The starting design was a 91-residue minibinder that lay with its third and fourth helices against a PemK/MazF family toxin from a type II toxin-antitoxin system of an Actinomycetes bacterium.

Target sequence: MKRGEIWIAAGGMYAGKPRPVVIIQDDAFAELDSLTFFPLTTHDLNISALRVPIDVSTSTGASVTSFVEVDKISTLHRRQFSRKIGAVSTRDMRKIERAMLAFLGIGSPR

Starting binder sequence: MSEEEMKKALEFLEKVKKLAEDAEKGKGKEKLAEGEEVDRVMISVITLALHLALDLYKATGDKKLKREHMKAIGKLLKAFIEAREEREAKQ

Predicted complex (target, then binder):
């Protein structure tokens, strides 16, 4: 599992049913028992700095737009990640990084 | 998360806070401009800090502490993104 890969994961607050996630864990920390990730959603939500559109290839080769849920950053044990389904581009990763900055800069007390 | 793991996480996040304070003052800007190896180190530090801050929040429920950690991480991320963009603009 590498940074920028899209996997199916389950468990925790934001991944109760199996769903796609983007791994943001640095590859130098591949030995940790858990990985940091953002969940993905296909729901057409309010487009904001906290929802980053990316294109995800399906198993049939079709492309589906998904949104990175930056405000739902979480960790899960590595055994809860079942299979790789894709990867984000460098350009999309940089969009995600900018959204992380917006999220972290908000500093919500909630 | 064990008591020992929480102690190590807090120690690391205190170092991140000091780095964030330095970044706000412009300290270490020359090192941030050095290139891709520094980018990899900064990505490593920022992502580990996020991981530990999230695990600490799961263990403690301390929302104020999480906010403080996330704020420091954001300052480092800002410095990193700005340095990388500045370097790439000169290429």
């Amino acid at each position: 599992m590498k940074r920028g890969e899209i996997w199916i994961a389950a468990g925790g607050m934001y991944a109760g049913k199996p769903r796609p996630v983007v791994i943001i864990q640095d590859d130098a920390f591949a030995e940790l028992d858990s990985l940091t990730f953002f969940p993905l959603t296909t729901h057409d939500l309010n487009i904001s700095a906290l929802r980053v559109p990316i294109d995800v290839s399906t198993s049939t080769g079709a492309s589906v737009t998904s949104f990175v849920e930056v405000d739902k950053i979480s960790t899960l044990h590595r055994r809860q990640f079942s299979r790789k389904i894709g990867a984000v581009s460098t350009r999309d990763m940089r969009k995600i990084e900018r959204a992380m900055l917006a999220f972290l800069g908000i500093g919500s007390p909630r | 998360m064990s008591e020992e793991e929480m102690k190590k996480a807090l120690e690391f996040l205190e170092k991140v806070k000091k780095l964030a304070e330095d970044a706000e003052k412009g300290k270490g800007k020359e090192k941030l401009a050095e290139g891709e190896e520094v980018d990899r180190v900064m990505i490593s530090v920022i992502t580990l800090a996020l991981h530990l801050a999230l695990d600490l929040y799961k263990a403690t429920g301390d929302k104020k502490l999480k906010r403080e950690h996330m704020k420091a991480i954001g300052k480092l991320l800002k410095a990193f993104i700005e340095a990388r963009e500045e370097r790439e603009a000169k290429q």

Binder helix 3 ran across loops and strands of the target, from R3, D26 and F29 to the stretch from I73 to T75. At its middle, binder H51 hydrogen-bonded to target Q25, S34 and T36. Helix 4 lay along a target helix, where binder M70, L77 and I81 covered a nonpolar patch of target M100, L101 and L104. Beyond these, binder R84, E85 and E88 formed salt bridges with target E97, R98 and R94, respectively.

However plausible they seem, all structures and binding effects described here were computed, not measured. Each mutant carried one or more swaps in the binder and was compared with the baseline, the best design up to that point.

## Mutant 1: L50E+H51N+F80Q

Binder L50 rested on target I73, H51 held its central hydrogen bonds, and F80 had no regular partner on the target. Predicted binding was far weaker with the three swaps, and the mutant could not be placed reliably. A charge at a nonpolar contact and a shorter side chain at position 51 were both plausible causes, but their effects could not be separated.

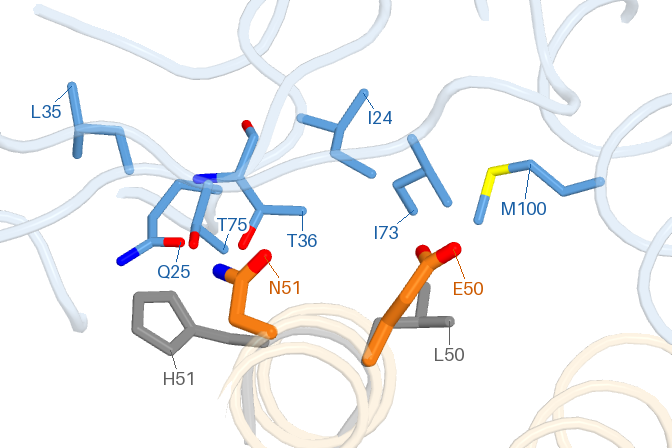
H51N and L50E overlaid on the baseline pose near target Q25, T36, I73 and T75, with old side chains in gray, new ones in orange and target residues in blue. Each close-up shows one of several predicted models, with close polar atoms joined by dashes; some don't hold up in repeat predictions, and the text doesn't count them.

## Mutant 2: L48V+R67K+K78E

Binder L48 lay against target F29 and binder K78 against target L101, while R67 only grazed target S108 and P109. Computed binding went down, and the binder shifted. V48 left target F29 for faint contacts with Q25 and T36, E78 merely brushed target L101, and K67 had no lasting contact.

Binder R40 and T47 gained packing against target D26 and I24, respectively, but H51 lost its hydrogen bonds to target Q25 and S34. Those losses and the looser nonpolar fit may have outweighed the gains.

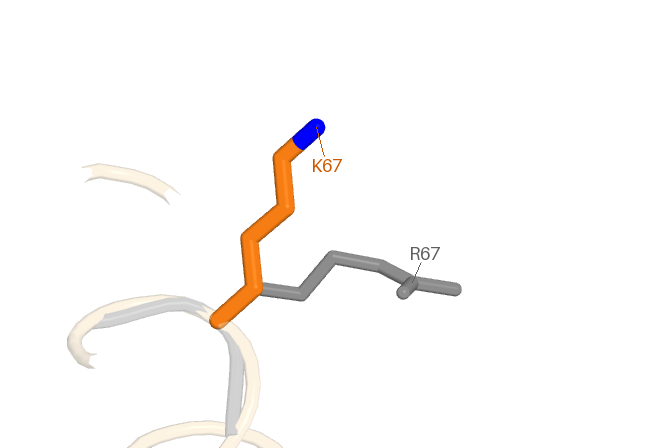
R67K with the old binder overlaid on the new pose and no target residue near enough to be drawn.

## Mutant 3: K25A+S44A+K66M

Binder S44 hydrogen-bonded to target D26 and touched target F29, whereas K25 in helix 1 and K66 in helix 4 made no consistent contact. The mutant was superior by the score, and all three swaps entered the baseline.

A44 nestled against target D26 and F29, and binder T47 gained a hydrogen bond to the backbone of target D26. A25 and M66 stayed out of the interface. A small, helix-favoring alanine may have seated helix 3 more snugly, although that swap was not tested alone.

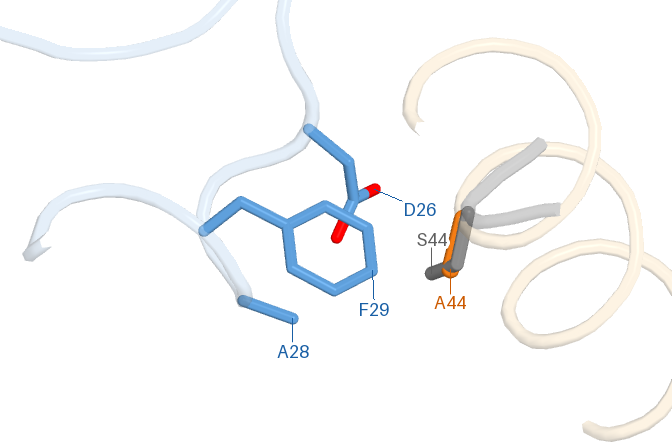
S44A beside target D26, A28 and F29.

## Mutant 4: R84M

Binder R84 paired with target E97 and also lay against target R94, despite sharing its positive charge. Methionine was predicted to impair binding severely, and no dependable complex emerged. The neutral side chain could not form the salt bridge, which probably mattered more than any relief from charge repulsion.

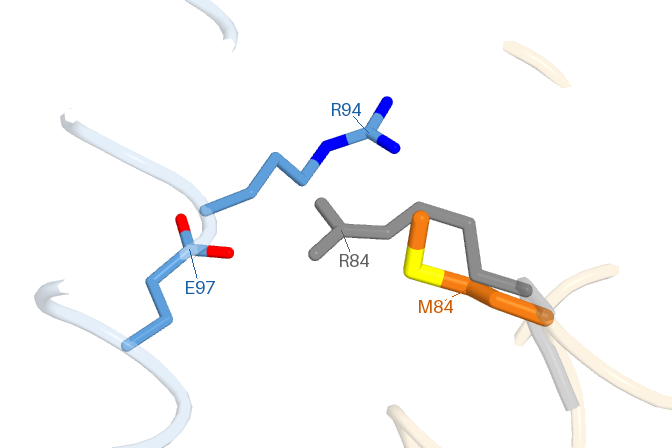
R84M overlaid on the baseline pose, with target R94 and E97.

## Mutant 5: A44E

The methyl group of binder A44 sat against target D26 and F29. With glutamate there, computed binding went down sharply and the binder's position became uncertain. The larger side chain probably crowded a tight site while bringing negative charge up to the target's aspartate.

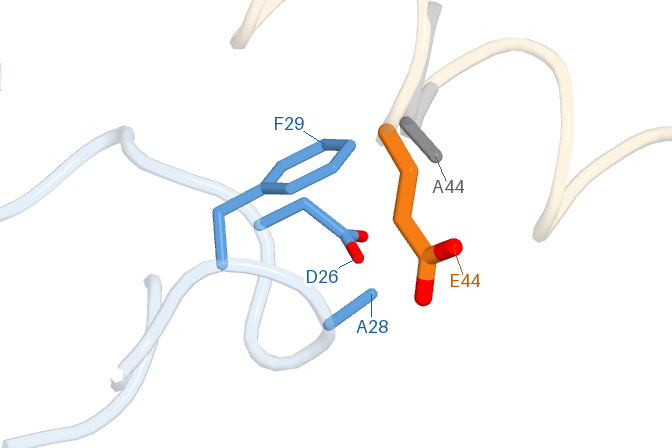
A44E overlaid on the baseline pose, with target D26, A28 and F29.

## Mutant 6: A44E+T47D+R67K

Binder A44 touched target D26 and F29, T47 bonded to the backbone of target D26, and R67 skimmed target G107 to P109. The predicted effect was strongly negative, with no trustworthy placement. A44E alone had been enough for such a result, so added harm from a second acid near target D26 was plausible but unproven.

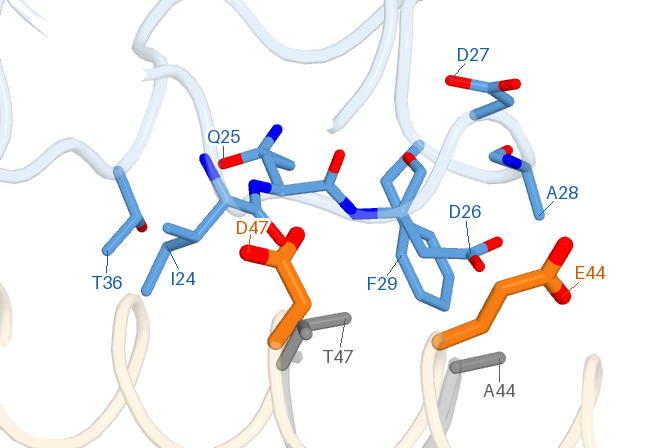
T47D and A44E overlaid on the baseline pose, with target I24 to F29 and T36.

## Mutant 7: K58L+I73P+E88S

Binder K58 hydrogen-bonded to both the backbone and side chain of target T75. The binder's own I73 lightly touched target L104, and E88 paired with target R94. This mutant was far inferior by the score, and its contacts could not be assigned. Two swaps removed charged groups that had bonded to the target, and proline may have distorted helix 4, so any of the three could have contributed.

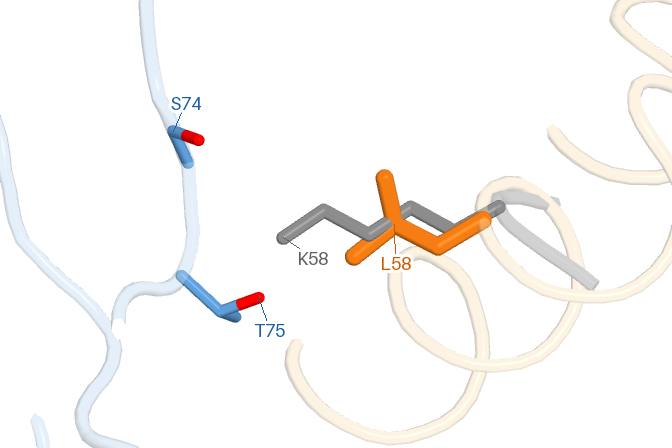
K58L overlaid on the baseline pose, with target S74 and T75.

## Mutant 8: L48M+D55A+G74L

In the baseline, L48 leaned on target F29, D55 hydrogen-bonded to target T75, and G74 just reached target L101 and L104. Predicted binding was much weaker, and the modelled arrangement was unreliable. Alanine could not keep the side-chain hydrogen bond, and leucine may have been too bulky for the glycine's site. The part played by methionine was unknown.

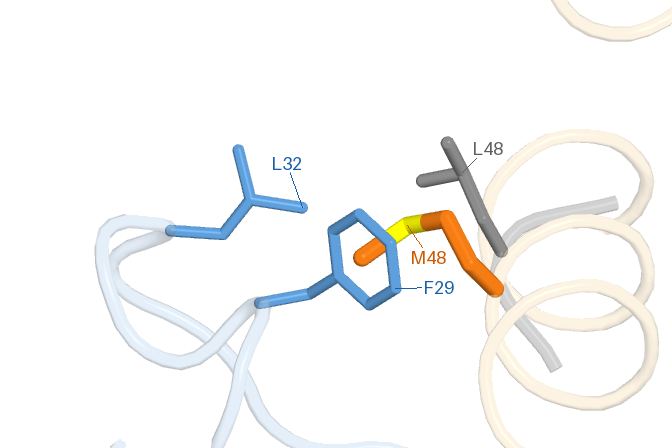
L48M with target F29 and L32.

## Mutant 9: L48V+K71R+L77V

Binder L48 covered target F29 and binder L77 covered target M100 and L101, while K71 had no stable contact. Together the swaps were predicted to impair binding greatly, leaving no well-defined complex. Valine is shorter than leucine and less suited to helices, so packing may have loosened on both interface helices even though the positions stayed nonpolar.

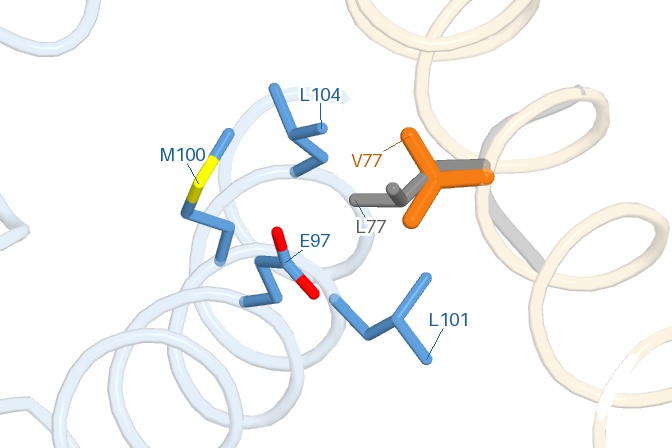
L77V overlaid on the baseline pose, with target E97, M100, L101 and L104.

## Mutant 10: H51D+K71E+E88Y

Binder H51 bonded to target Q25, S34 and T36 and touched target L32. E88 formed a salt bridge with target R94, and K71 lacked a fixed partner. Computed binding went far down, and no credible binding mode was found. Aspartate probably could not reproduce the reach and hydrogen bonding of the histidine ring, and tyrosine gave up a charge pair, but neither swap was isolated.

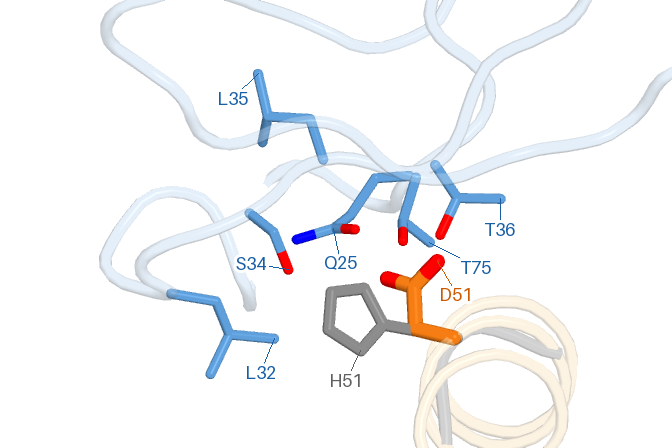
H51D overlaid on the baseline pose, with target Q25, L32, S34 and T36.

## Mutant 11: G74E

Binder G74 made only glancing contact with target L101 and L104. The predicted effect of glutamate was large and negative, and the binder had no settled position. The faint original contact probably did not signal spare room, since a long, charged side chain would have pressed against two nonpolar leucines.

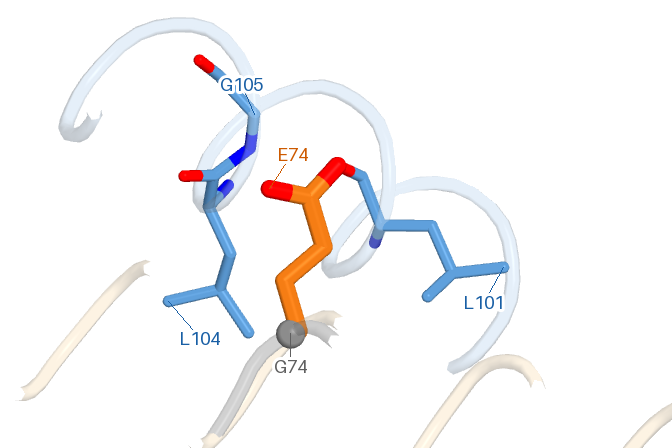
G74E overlaid on the baseline pose, with target L101, L104 and G105.

## Mutant 12: I43F+K71A+E85S

Binder I43 rested against target R3 and D26, E85 paired with target R98, and K71 made no persistent contact. The mutant was inferior by the score. F43 lay against target R3 and E97, A71 met target S108, and S85 scarcely reached target R98. The new packing may have failed to make up for the lost salt bridge, though the phenylalanine could also have carried a cost.

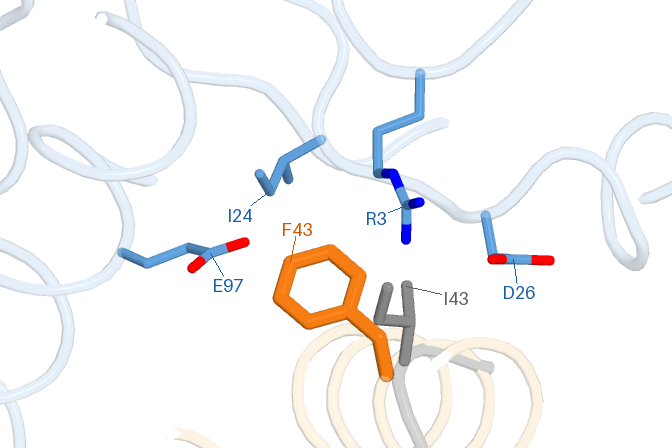
I43F with target R3, I24, D26 and E97.

## Mutant 13: R84W

Tryptophan replaced the binder arginine that lay along target R94 and paired with target E97. Predicted binding became far weaker, and the complex could not be modelled with confidence. The broad ring offered packing surface, but that apparently could not stand in for a flexible, positively charged partner for the target's glutamate.

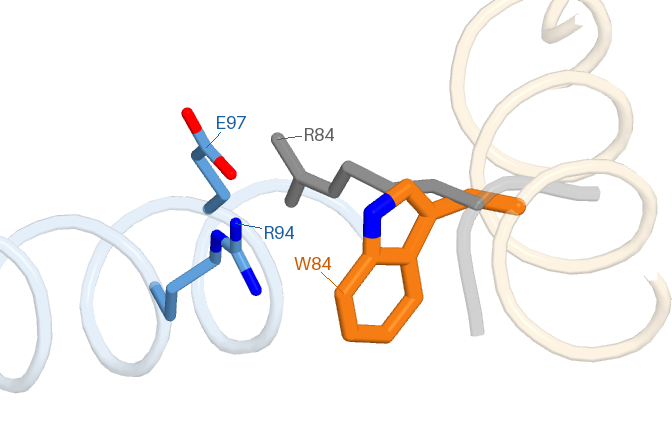
R84W overlaid on the baseline pose, with target R94 and E97.

## Mutant 14: D55E

Binder D55 accepted a hydrogen bond from target T75. Lengthening it by one methylene group was predicted to improve binding, and D55E joined the baseline. E55 kept that bond, while binder H51 lost its hydrogen bond to target S34. The contacts therefore did not explain the gain. Glutamate's greater helix preference or a more relaxed reach to the threonine may have helped.

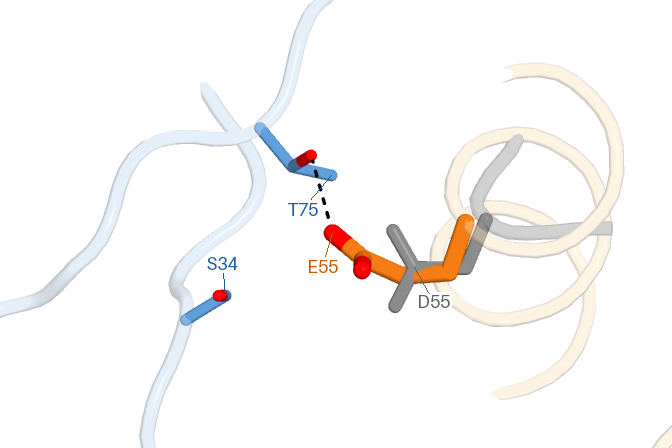
D55E with target S34 and T75.

## Mutant 15: L54E

Binder L54 lay across target I73, S74 and T75. Computed binding went down steeply with glutamate in its place. E54 still touched target S74 and T75 and gained a salt bridge with target R110, but it lost contact with target I73. The new charge pair probably could not repay the lost nonpolar packing and the cost of partly burying an acid.

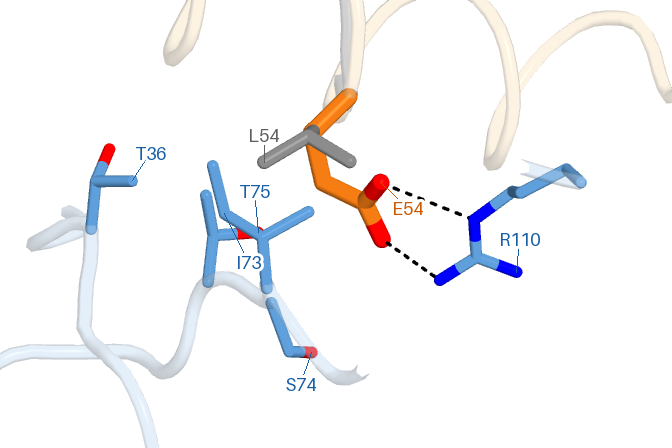
L54E with target T36, I73, S74, T75 and R110.

## Mutant 16: T47D+E55M+M66F

Binder T47 hydrogen-bonded to the backbone of target D26 and binder E55 to target T75, while M66 had no regular contact. The combination was far inferior by the score and yielded no reliable geometry. Methionine lacked the carboxylate used at position 55, and D47 may have been repelled by target D26. As before, T47D came with other swaps, so its share was uncertain.

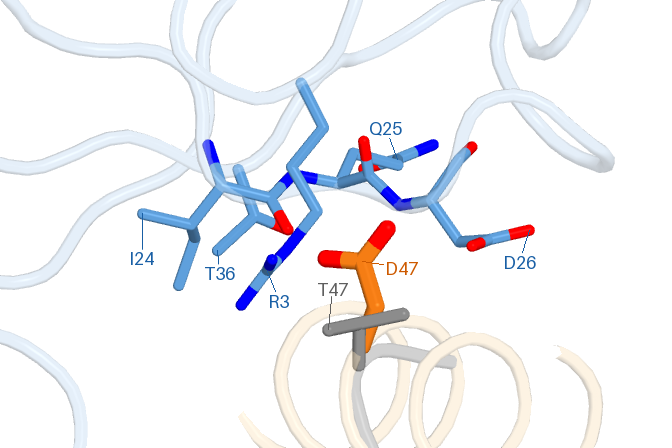
T47D overlaid on the baseline pose, with target R3, I24, Q25, D26 and T36.

## Mutant 17: R40L+R84H+E85Y

Binder R40 brushed target D26, and binder R84 and E85 paired with target E97 and R98. These swaps had a strongly negative predicted effect and left the binder's placement in doubt. Histidine is shorter than arginine and mostly neutral, and tyrosine is uncharged, so the loss of the neighboring salt bridges was a likely explanation.

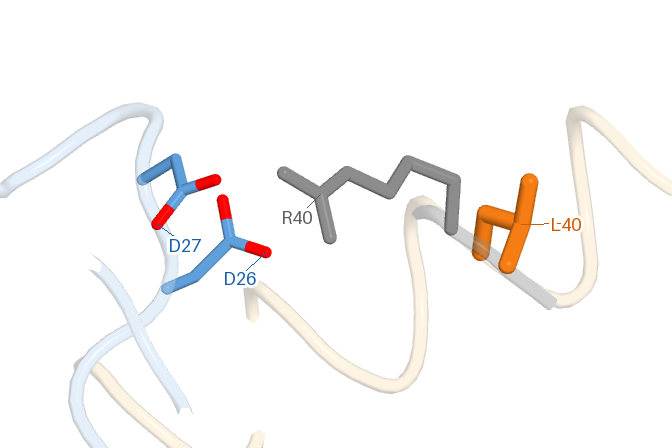
R40L overlaid on the baseline pose, with target D26 and D27.

## Mutant 18: E55K

This swap reversed the charge of binder E55, a hydrogen-bond partner of target T75. Predicted binding was weaker. K55 only grazed target S34 and T75, and the hydrogen bond was gone. Since aspartate and glutamate had both made that bond, the site appeared to prefer an acceptor, which lysine's charged amine could not supply.

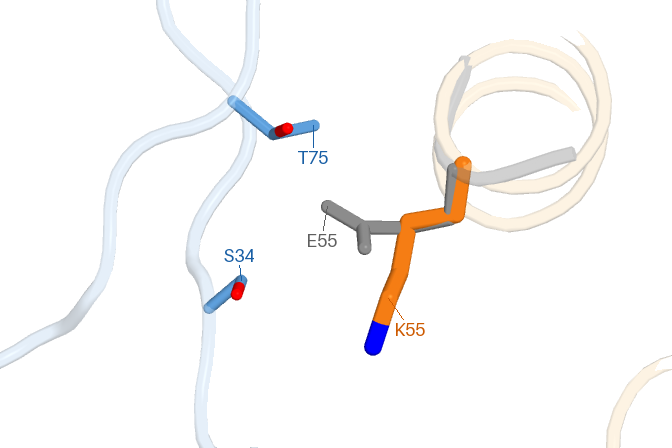
E55K with target S34 and T75.

## Mutant 19: R84K

Lysine preserved the positive charge of binder R84, which bridged to target E97 and rested on target R94. The swap was predicted to impair binding severely. K84 remained near the like charge of target R94 but lost both the packing and the salt bridge, while binder K75 gained a contact with target I106. Taken with the methionine and tryptophan mutants, this suggested that the site depended on arginine's reach and flat guanidinium group as well as its charge.

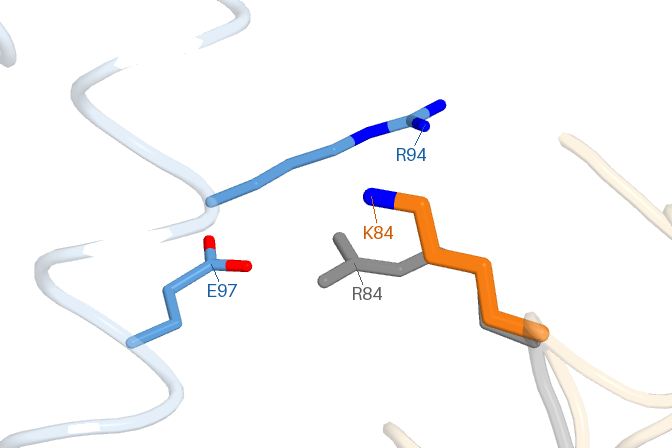
R84K with target R94 and E97.

## The final design and the target's preferences

The best design overall was mutant 14, which carried K25A+S44A+D55E+K66M. Its predicted binding was far stronger than that of the starting design, and its interface was modelled with confidence.

Final binder sequence: MSEEEMKKALEFLEKVKKLAEDAEAGKGKEKLAEGEEVDRVMIAVITLALHLALELYKATGDKKLMREHMKAIGKLLKAFIEAREEREAKQ

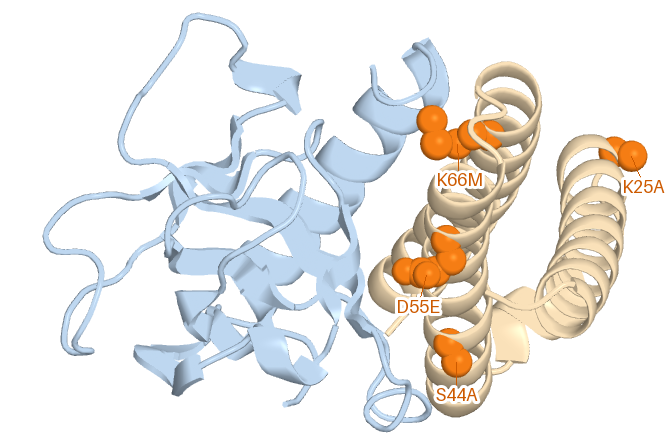
The whole final complex, with the target in pale blue, the binder in pale orange and the side chains that differ from the start as orange spheres.

On binder helix 3, the predictions favored a small residue at position 44 against target D26 and F29, with threonine at 47 bonding to the nearby target backbone. They also favored keeping histidine at 51 for target Q25 and T36, and leucines at 48, 50 and 54 for the surfaces around target F29 and I73. Target T75 was best served by glutamate at binder position 55 alongside lysine at 58. Single swaps supported the preferences at 44, 54 and 55, whereas the others rested on contacts and combined swaps.

On helix 4, the favored design kept nonpolar M70, L77 and I81 over target M100, L101 and L104, with glycine at binder position 74. Arginine at 84, facing target E97, was the clearest preference, and acids at 85 and 88 complemented target R98 and R94.

The predictions argued against acids at binder positions 44, 54 and 74, lysine at 55, and every tested replacement of R84, including lysine. Less directly, they also disfavored shortening the interface leucines to valine, placing proline in helix 4, and giving up the salt bridges at binder positions 85 and 88.